User: The target is a VOC family protein from Chloroflexota, possibly just one domain of it, and the binder is an antibody Fv.

Target: MHTGMLWFDNDPRTTLNVKIQKAMDYYSKKFGRTPDICLVHPSMLDNGKRQVELGNLTIRPYRPVMPGHFWIGVEDQN

Starting binder: VH: QVKLVESGGGVVQPGRSLRLSCEASGFTVSSYQMHWVRQAPGKGLEWVAVILRIEGDTYYADSVKGRFTISRDNSKNTVFMQMDSLRAEDTAVYYCHRPRPFDLDGGDYWGQGTLVTVSS VL: DIQMTQSPSTLSASVGDRVTITCRASQFINNFLAWYQQKPGKAPKLLIYKASNLQSGVPSRFSGSGSETHFTLTISSLQPDDVATYYCQENTSNILTFGQGTKVEIK

In silico complex, binder last:
């Protein structure tokens, strides 16, 4: 991973997908680069309804990220 | 340049099958979400199906779920839609569509459409 | 499931008129809304993305506004070339939802 940020969003009006999209938009504006990975606590994902991607972003469960928080960034695969 | 060309439309009887193809050039189909969107004569746009990039997870509109299957062949850079158990309400122009990604710079691309007519 | 409701269904105006089309989402979609133009026999063409951003090559008389659940497409001075059907579309997930369309005609 080259560049990432921790994002918090507790707006009760919005779904997880909308929260992640807002974080992607902010990340792209701030870093001038499209994020490709988002890490969320497993409890944020629906049982049996795994979100594997949103747009060009891969969503993965990652227990060290607290519920309500998202780590969004670029994963270097070189 | 990015280009999408649909084929495989035609006239068929209810209950029969058709397979649509969308041949892509100017980009790699597995790197983008690829959609089918249809439009019945004189009606609005209706989203039908998507195949996601990389792992190729698929989603369908309720109206076609269980009858239609979107797939792709990366060696041919082509997206397919297998349409089984066709009904009169499936009559439409079917567009292959690569949407602008919601978070960036990019184009929004449509094919010319292919007509499917389901009638007895 | 998100529903997108456009109004009006049909709109007639004179060349040079300001035209406004509205779109309402059944859920909060932030600004993840697009506007499309479609002429008869042609594929749809993207006009506006993220509610207010003008797609490259689209005339500046087109503008979009709104956020959350209420959105507006405006044509500041209607031209003959703008006779078309217009669709809003939400893209908050891996599926797409279109409004029912608004047909714009010239008197």
């Amino acid at each position: 991973m080259h560049t990432g940020m921790l994002w918090f969003d507790n707006d009760p009006r919005t779904t997880l997908n909308v929260k992640i999209q807002k974080a992607m938009d902010y990340y792209s504006k701030k870093f001038g680069r499209t994020p490709d990975i988002c890490l969320v606590h497993p409890s944020m994902l629906d049982n049996g309804k795994r979100q594997v991607e949103l747009g060009n972003l891969t969503i993965r469960p990652y227990r060290p990220v607290m519920p309500g928080h998202f780590w969004i960034g670029v994963e270097d695969q070189n | 340049q990015v280009k999408l060309v649909e084929s495989g439309g035609g006239v068929v009887q209810p209950g029969r099958s058709l397979r649509l193809s969308c041949e892509a050039s100017g980009f790699t189909v597995s790197s983008y979400q690829m959609h089918w969107v249809r439009q019945a004569p004189g009606k609005g746009l209706e989203w039908v199906a998507v195949i996601l990039r990389i792992e190729g997870d698929t989603y369908y509109a309720d109206s076609v779920k269980g009858r239609f299957t979107i797939s792709r062949d990366n060696s041919k850079n082509t997206v397919f839609m297998q349409m089984d158990s066709l009904r009169a309400e499936d009559t439409a122009v079917y567009y292959c569509h690569r949407p602008r990604p919601f978070d960036l710079d990019g184009g929004d691309y449509w094919g010319q459409g292919t007509l499917v007519t389901v009638s007895s | 499931d998100i529903q997108m409701t456009q109004s009006p269904s049909t709109l007639s105006a004179s060349v040079g008129d300001r035209v406004t089309i509205t779109c309402r989402a059944s859920q909060f979609i932030n600004n993840f809304l697009a506007w499309y133009q479609q002429k008869p026999g042609k594929a749809p063409k993207l006009l506006i993305y993220k509610a207010s951003n003008l797609q490259s090559g689209v005339p500046s008389r087109f503008s979009g506004s709104g956020s959350e659940t209420h959105f507006t497409l405006t044509i500041s001075s209607l031209q003959p070339d703008d006779v078309a059907t217009y669709y809003c579309q939400e893209n908050t997930s891996n599926i797409l939802t279109f409004g029912q369309g608004t047909k714009v005609e010239i008197k």

Where is the site?

Advisor: It spans helical residues including V18, Q21, K22, M24 and D25, strand residues including E53 and L54, and loop residues such as R13, T34, G55 and N56. Target residues have no prefix, while H: and L: mark the binder's heavy and light chains, each numbered sequentially. All structures and binding changes here come from a computational model, not from measurement.

User: Is H:L52I+H:R53G+L:I29M+L:T92V expected to keep, gain or lose binding?

Advisor: It is likely to lose a great deal. In the starting design, H:L52 and H:R53 rest against E53, H:R53 hydrogen-bonds to E53 and N56, L:T92 contacts V18, and L:I29 only grazes it. The variant has no reliable pose. Removing the arginine side chain may be costly, but the edits cannot be separated.

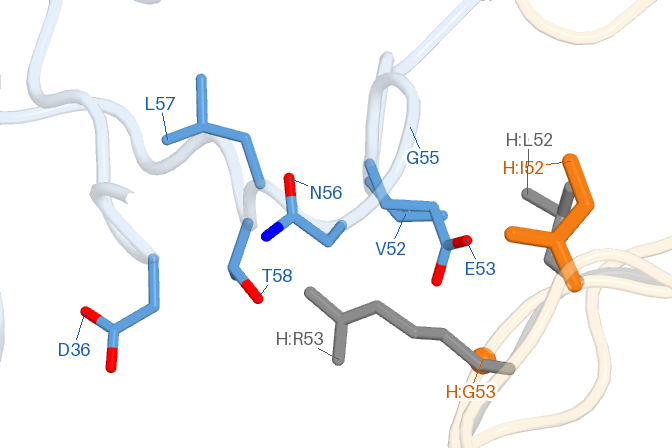
H:R53G and H:L52I are overlaid on the earlier pose near E53 and N56, with old side chains gray, new ones orange and target residues blue. In every panel, a dashed line is a polar contact in that particular model; a bond that most other predictions lack is treated as absent in the text.

User: Is predicted binding stronger or weaker with H:Q33S?

Advisor: Much weaker. H:Q33, in CDR-H1, hydrogen-bonds to E53 and the G55 backbone. Serine is probably too short to bridge them, though the model cannot place this design with confidence.

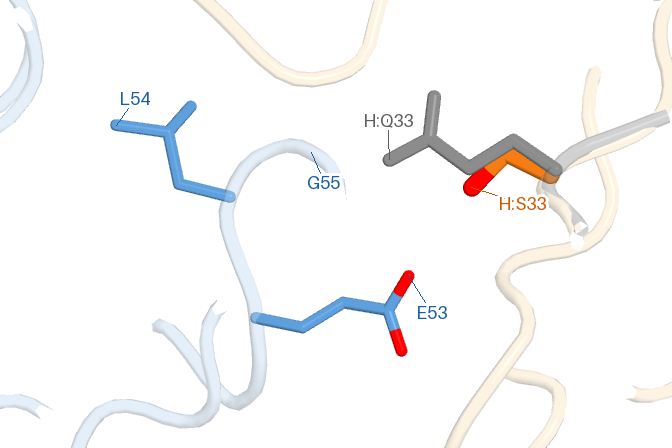
H:Q33S is overlaid on the earlier pose beside E53, L54 and G55.

User: Does L:T92G hurt predicted binding?

Advisor: Yes, it does. L:T92, in CDR-L3, sits against V18, and no dependable pose emerges without it. Glycine offers that hydrophobic residue no side chain and may also loosen the loop.

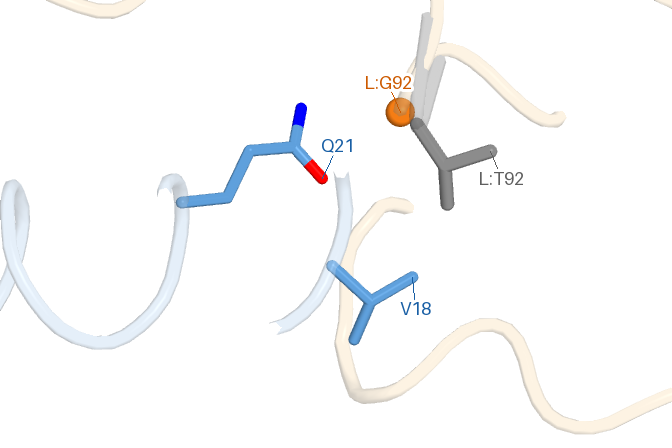
L:T92G is overlaid on the earlier pose near V18 and Q21.

User: What is expected of L:N94Y?

Advisor: It is likely to lose binding. L:N94 hydrogen-bonds to the E53 backbone. A long tyrosine may be unable to put its polar group in the same spot, but its placement is uncertain.

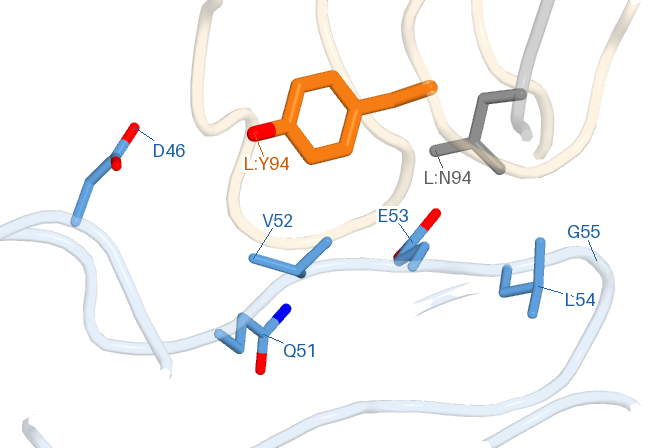
L:N94Y is shown with target residues including E53, L54 and G55.

User: Stronger or weaker for L:F28N?

Advisor: Weaker, by prediction. The L:F28 ring in CDR-L1 lies against R13, T14 and V18. The new pose is unresolved, but a small polar amide plausibly covers less of that surface.

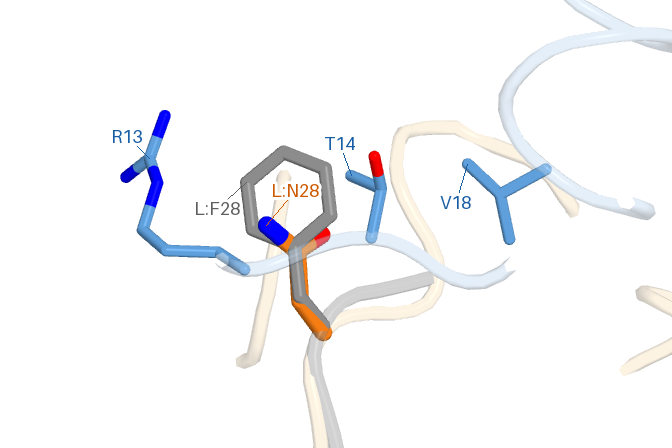
L:F28N is overlaid on the earlier pose by R13, T14 and V18.

User: Does H:F102Y+L:F28I+L:F32L+L:N94R hurt?

Advisor: Yes, modelled binding falls. H:F102 in CDR-H3 nestles among Q21, M24, L54 and G55, L:F32 meets Q21, and L:F28 and L:N94 make the contacts just described. Altering three rings and a hydrogen-bonding amide leaves no trustworthy pose, and no single edit can be blamed.

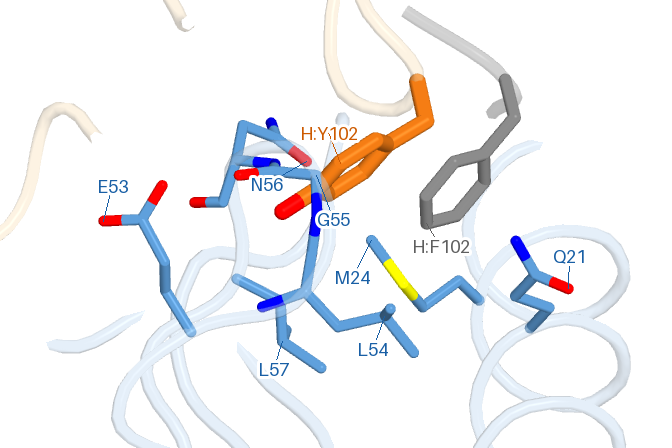
H:F102Y is overlaid on the earlier pose among Q21, M24, L54 and G55.

User: Should H:L52F+H:L104F+L:T92N+L:S93T keep, gain or lose binding?

Advisor: It is predicted to lose binding. Beforehand, H:L52 touches E53, H:L104 touches T34 and N56, L:T92 meets V18, and L:S93 brushes N17 and L54. The rings might crowd the interface, or asparagine might suit V18 poorly. Without a clear pose, both are guesses.

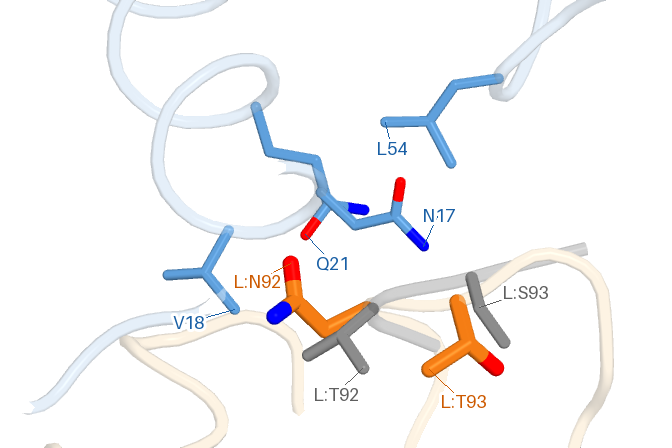
L:T92N and L:S93T are overlaid on the earlier pose near N17, V18, Q21 and L54.

User: Is H:R53Y+H:D103F stronger or weaker?

Advisor: Far weaker in the model, which finds no convincing pose. Tyrosine may not reproduce how H:R53 reaches N56, and phenylalanine adds considerable bulk where H:D103 meets M24. Either could be responsible.

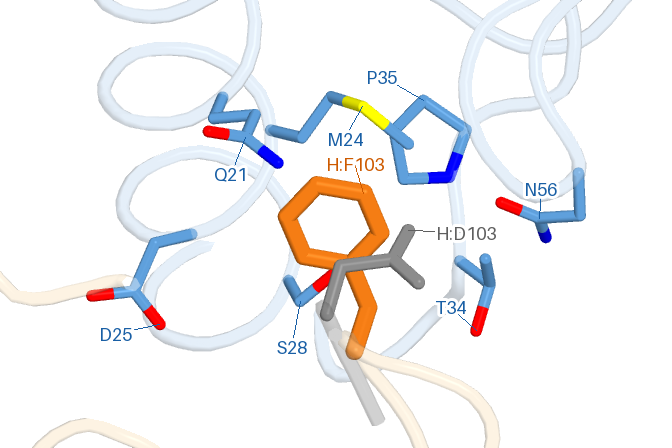
H:D103F is overlaid on the earlier pose near M24, D25, S28 and T34.

User: Does H:R53W+L:F28N hurt?

Advisor: Yes, predicted binding drops sharply and the pose is uncertain. The design changes both the arginine at E53 and N56 and the ring at R13, T14 and V18. L:F28N alone is predicted to cost less, which suggests the tryptophan adds a penalty.

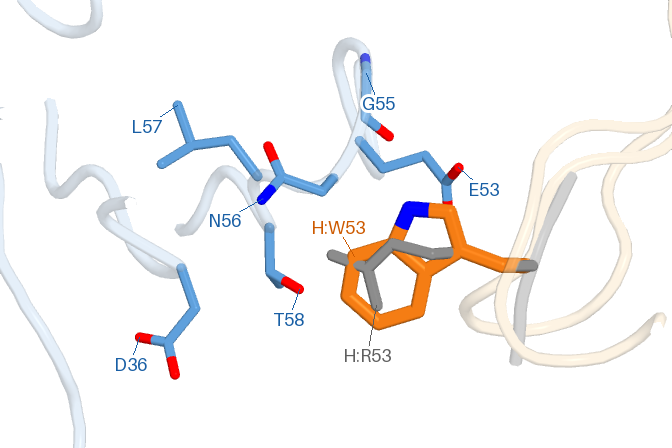
H:R53W is overlaid on the earlier pose near E53, G55 and N56.

User: Is H:D103P expected to keep, gain or lose binding?

Advisor: It is likely to gain a great deal, and becomes the running best. The aspartate touches M24, whereas proline settles against T34, N56 and L57. New hydrogen bonds link the H:S31 and H:F102 backbones to N56, and L:N94 to the G55 backbone. H:R53 loses its bond to the N56 backbone, and H:F102 its packing with G55. Proline may hold CDR-H3 in a suitable shape, and it removes a negative charge not far from D25.

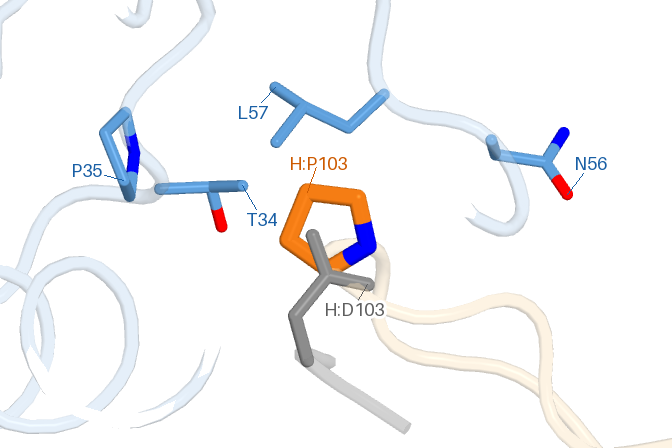
H:D103P is shown by T34, N56 and L57, with the old binder overlaid on the new pose.

User: Stronger or weaker for H:Q33E+H:I54E+H:P103G+L:N94D?

Advisor: Predicted to be much weaker than the running best, with no settled pose. H:Q33, H:I54 and L:N94 all hydrogen-bond to E53, so making them acidic plausibly repels that glutamate. Glycine also gives up the proline's stiffness and its contacts with T34, N56 and L57.

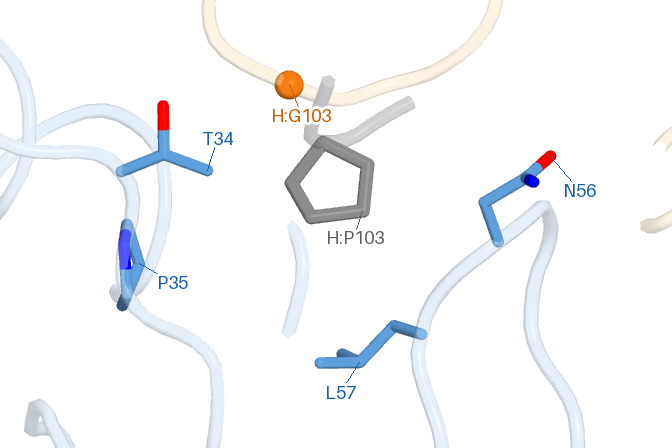
H:P103G is overlaid on the earlier pose beside T34, N56 and L57.

User: Does L:N30H+L:N91T hurt?

Advisor: No, it is predicted to help, and both edits join the running best. L:H30 lies against K22 as the asparagine does, and L:T91 keeps the backbone hydrogen bond to Q21. Elsewhere, H:R53 regains the N56 backbone, H:I54 meets T58 and H:L104 meets T34, while H:P101 leaves N56 and L:F28 leaves T14 and V18. The edited positions keep their partners, so their contacts do not explain the gain.

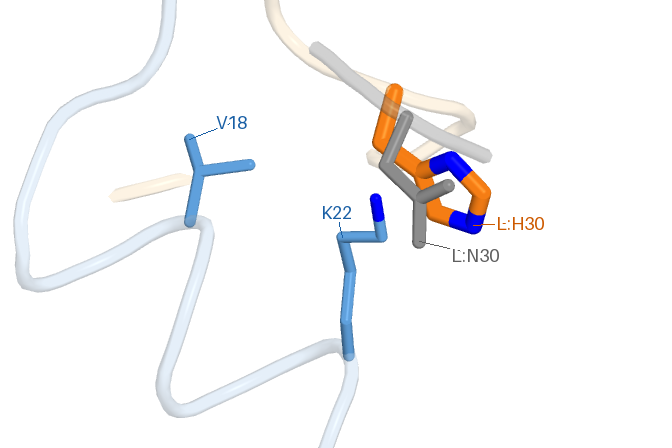
L:N30H is shown with V18 and K22.

User: What is the expectation for L:S93L?

Advisor: It is likely to lose binding relative to the running best. The serine skims N17, Q21 and L54, while the leucine makes no lasting target contact. In this setting, the larger side chain apparently finds nowhere to settle.

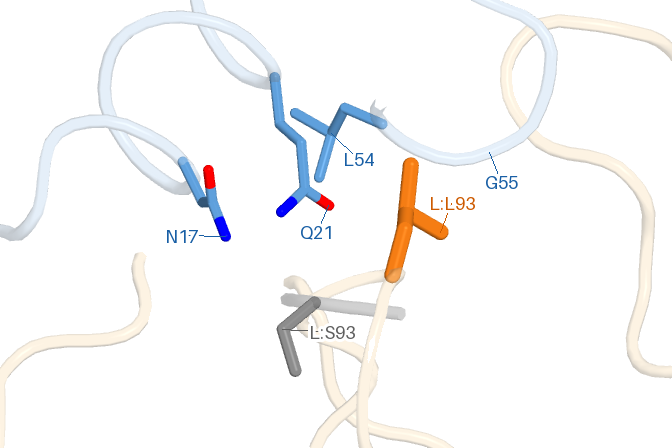
L:S93L is shown near N17, Q21, L54 and G55.

User: Is H:E55W+H:L104Q+L:T92I+L:S93L stronger or weaker?

Advisor: Stronger by prediction, making it the running best. H:W55 reaches Q51, where the glutamate has no steady partner. H:Q104 only brushes T34 and N56, which the leucine packs against. L:I92 keeps V18 but loses the threonine's backbone bond to Q21. L:L93 now makes such a bond and tucks against Q21, M24, L54 and G55.

H:R53 also adds a bond to N56 and H:P103 meets S28, while H:Q33 loses its E53 bond and G55 packing, and H:R53 its E53 packing. Since L:S93L alone lowers predicted binding, its fit seems to depend on the accompanying edits, perhaps the neighboring isoleucine.

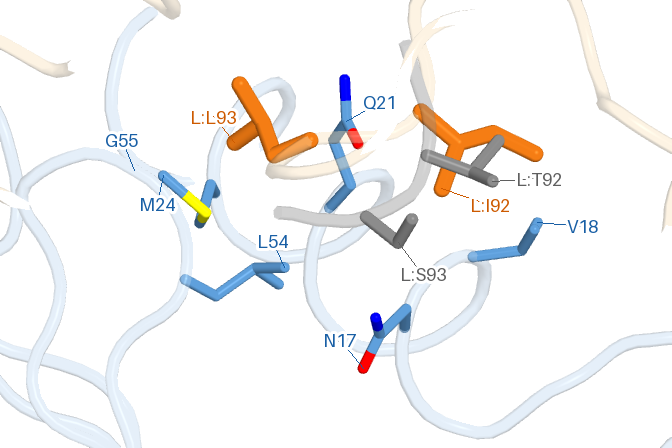
L:S93L and L:T92I are shown with V18, Q21, M24, L54 and G55.

User: Does H:S31G+H:L52P+H:R53G+L:N94H hurt?

Advisor: Yes, predicted binding falls, so these edits are dropped. H:G31 loses a faint touch on N56, H:P52 only grazes E53, and H:G53 loses the arginine's bonds to E53 and N56. H:I54 gains contact with N56 but loses its backbone bond to E53, and L:L93 slips off M24 and G55. L:H94 preserves the bonds to the E53 and G55 backbones, so the disrupted CDR-H2 is the likelier cause.

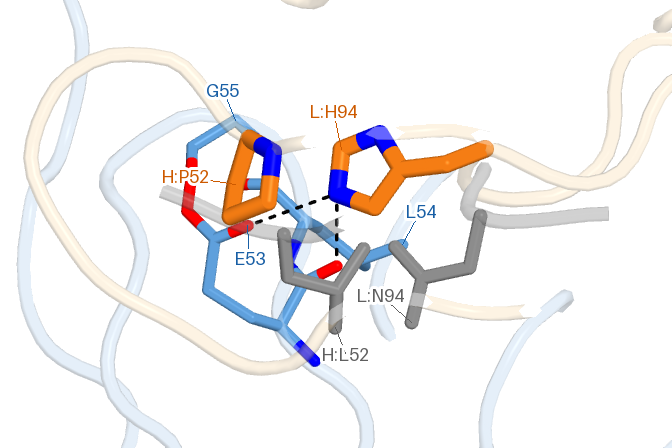
L:N94H and H:L52P are shown beside E53, L54 and G55.

User: Which design is best overall?

Advisor: The one carrying H:E55W+H:D103P+H:L104Q+L:N30H+L:N91T+L:T92I+L:S93L. It is predicted to bind far better than the start, with a confidently modelled interface.

Final binder: VH: QVKLVESGGGVVQPGRSLRLSCEASGFTVSSYQMHWVRQAPGKGLEWVAVILRIWGDTYYADSVKGRFTISRDNSKNTVFMQMDSLRAEDTAVYYCHRPRPFPQDGGDYWGQGTLVTVSS VL: DIQMTQSPSTLSASVGDRVTITCRASQFIHNFLAWYQQKPGKAPKLLIYKASNLQSGVPSRFSGSGSETHFTLTISSLQPDDVATYYCQETILNILTFGQGTKVEIK

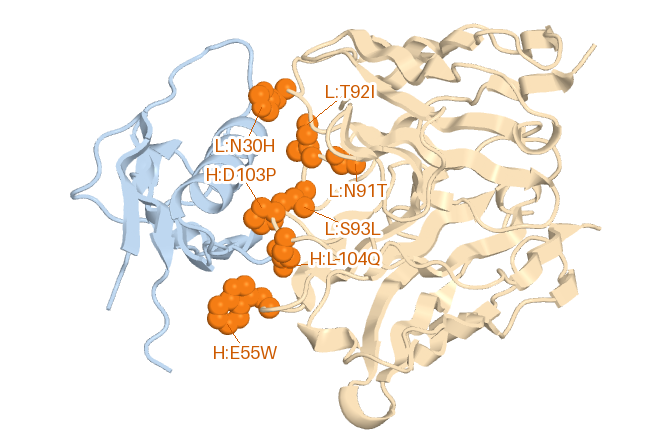
The whole final complex shows the target in pale blue, the binder in pale orange and side chains that differ from the start as orange spheres.

User: What does this target want from a binder?

Advisor: The predictions favor hydrogen bonds along E53 to N56, supplied by H:R53, the H:I54 backbone and a compact polar side chain such as L:N94, with H:L52 alongside. On the helical face they favor nonpolar cover: H:F102 and L:F32 around Q21, L:I92 on V18, and, given suitable companion edits, L:L93 between M24 and L54. L:K50 pairs with D25, while L:F28, L:H30 and H:W55 cover R13, K22 and Q51. Proline at H:103 is the one individually demonstrated gain in the model.

The predictions disfavor shortening H:Q33 in the starting design, glycine at L:92, asparagine at L:28 and tyrosine at L:94. Replacing H:R53 and clustering acidic side chains around E53 also look best avoided, though that evidence comes only from combined edits.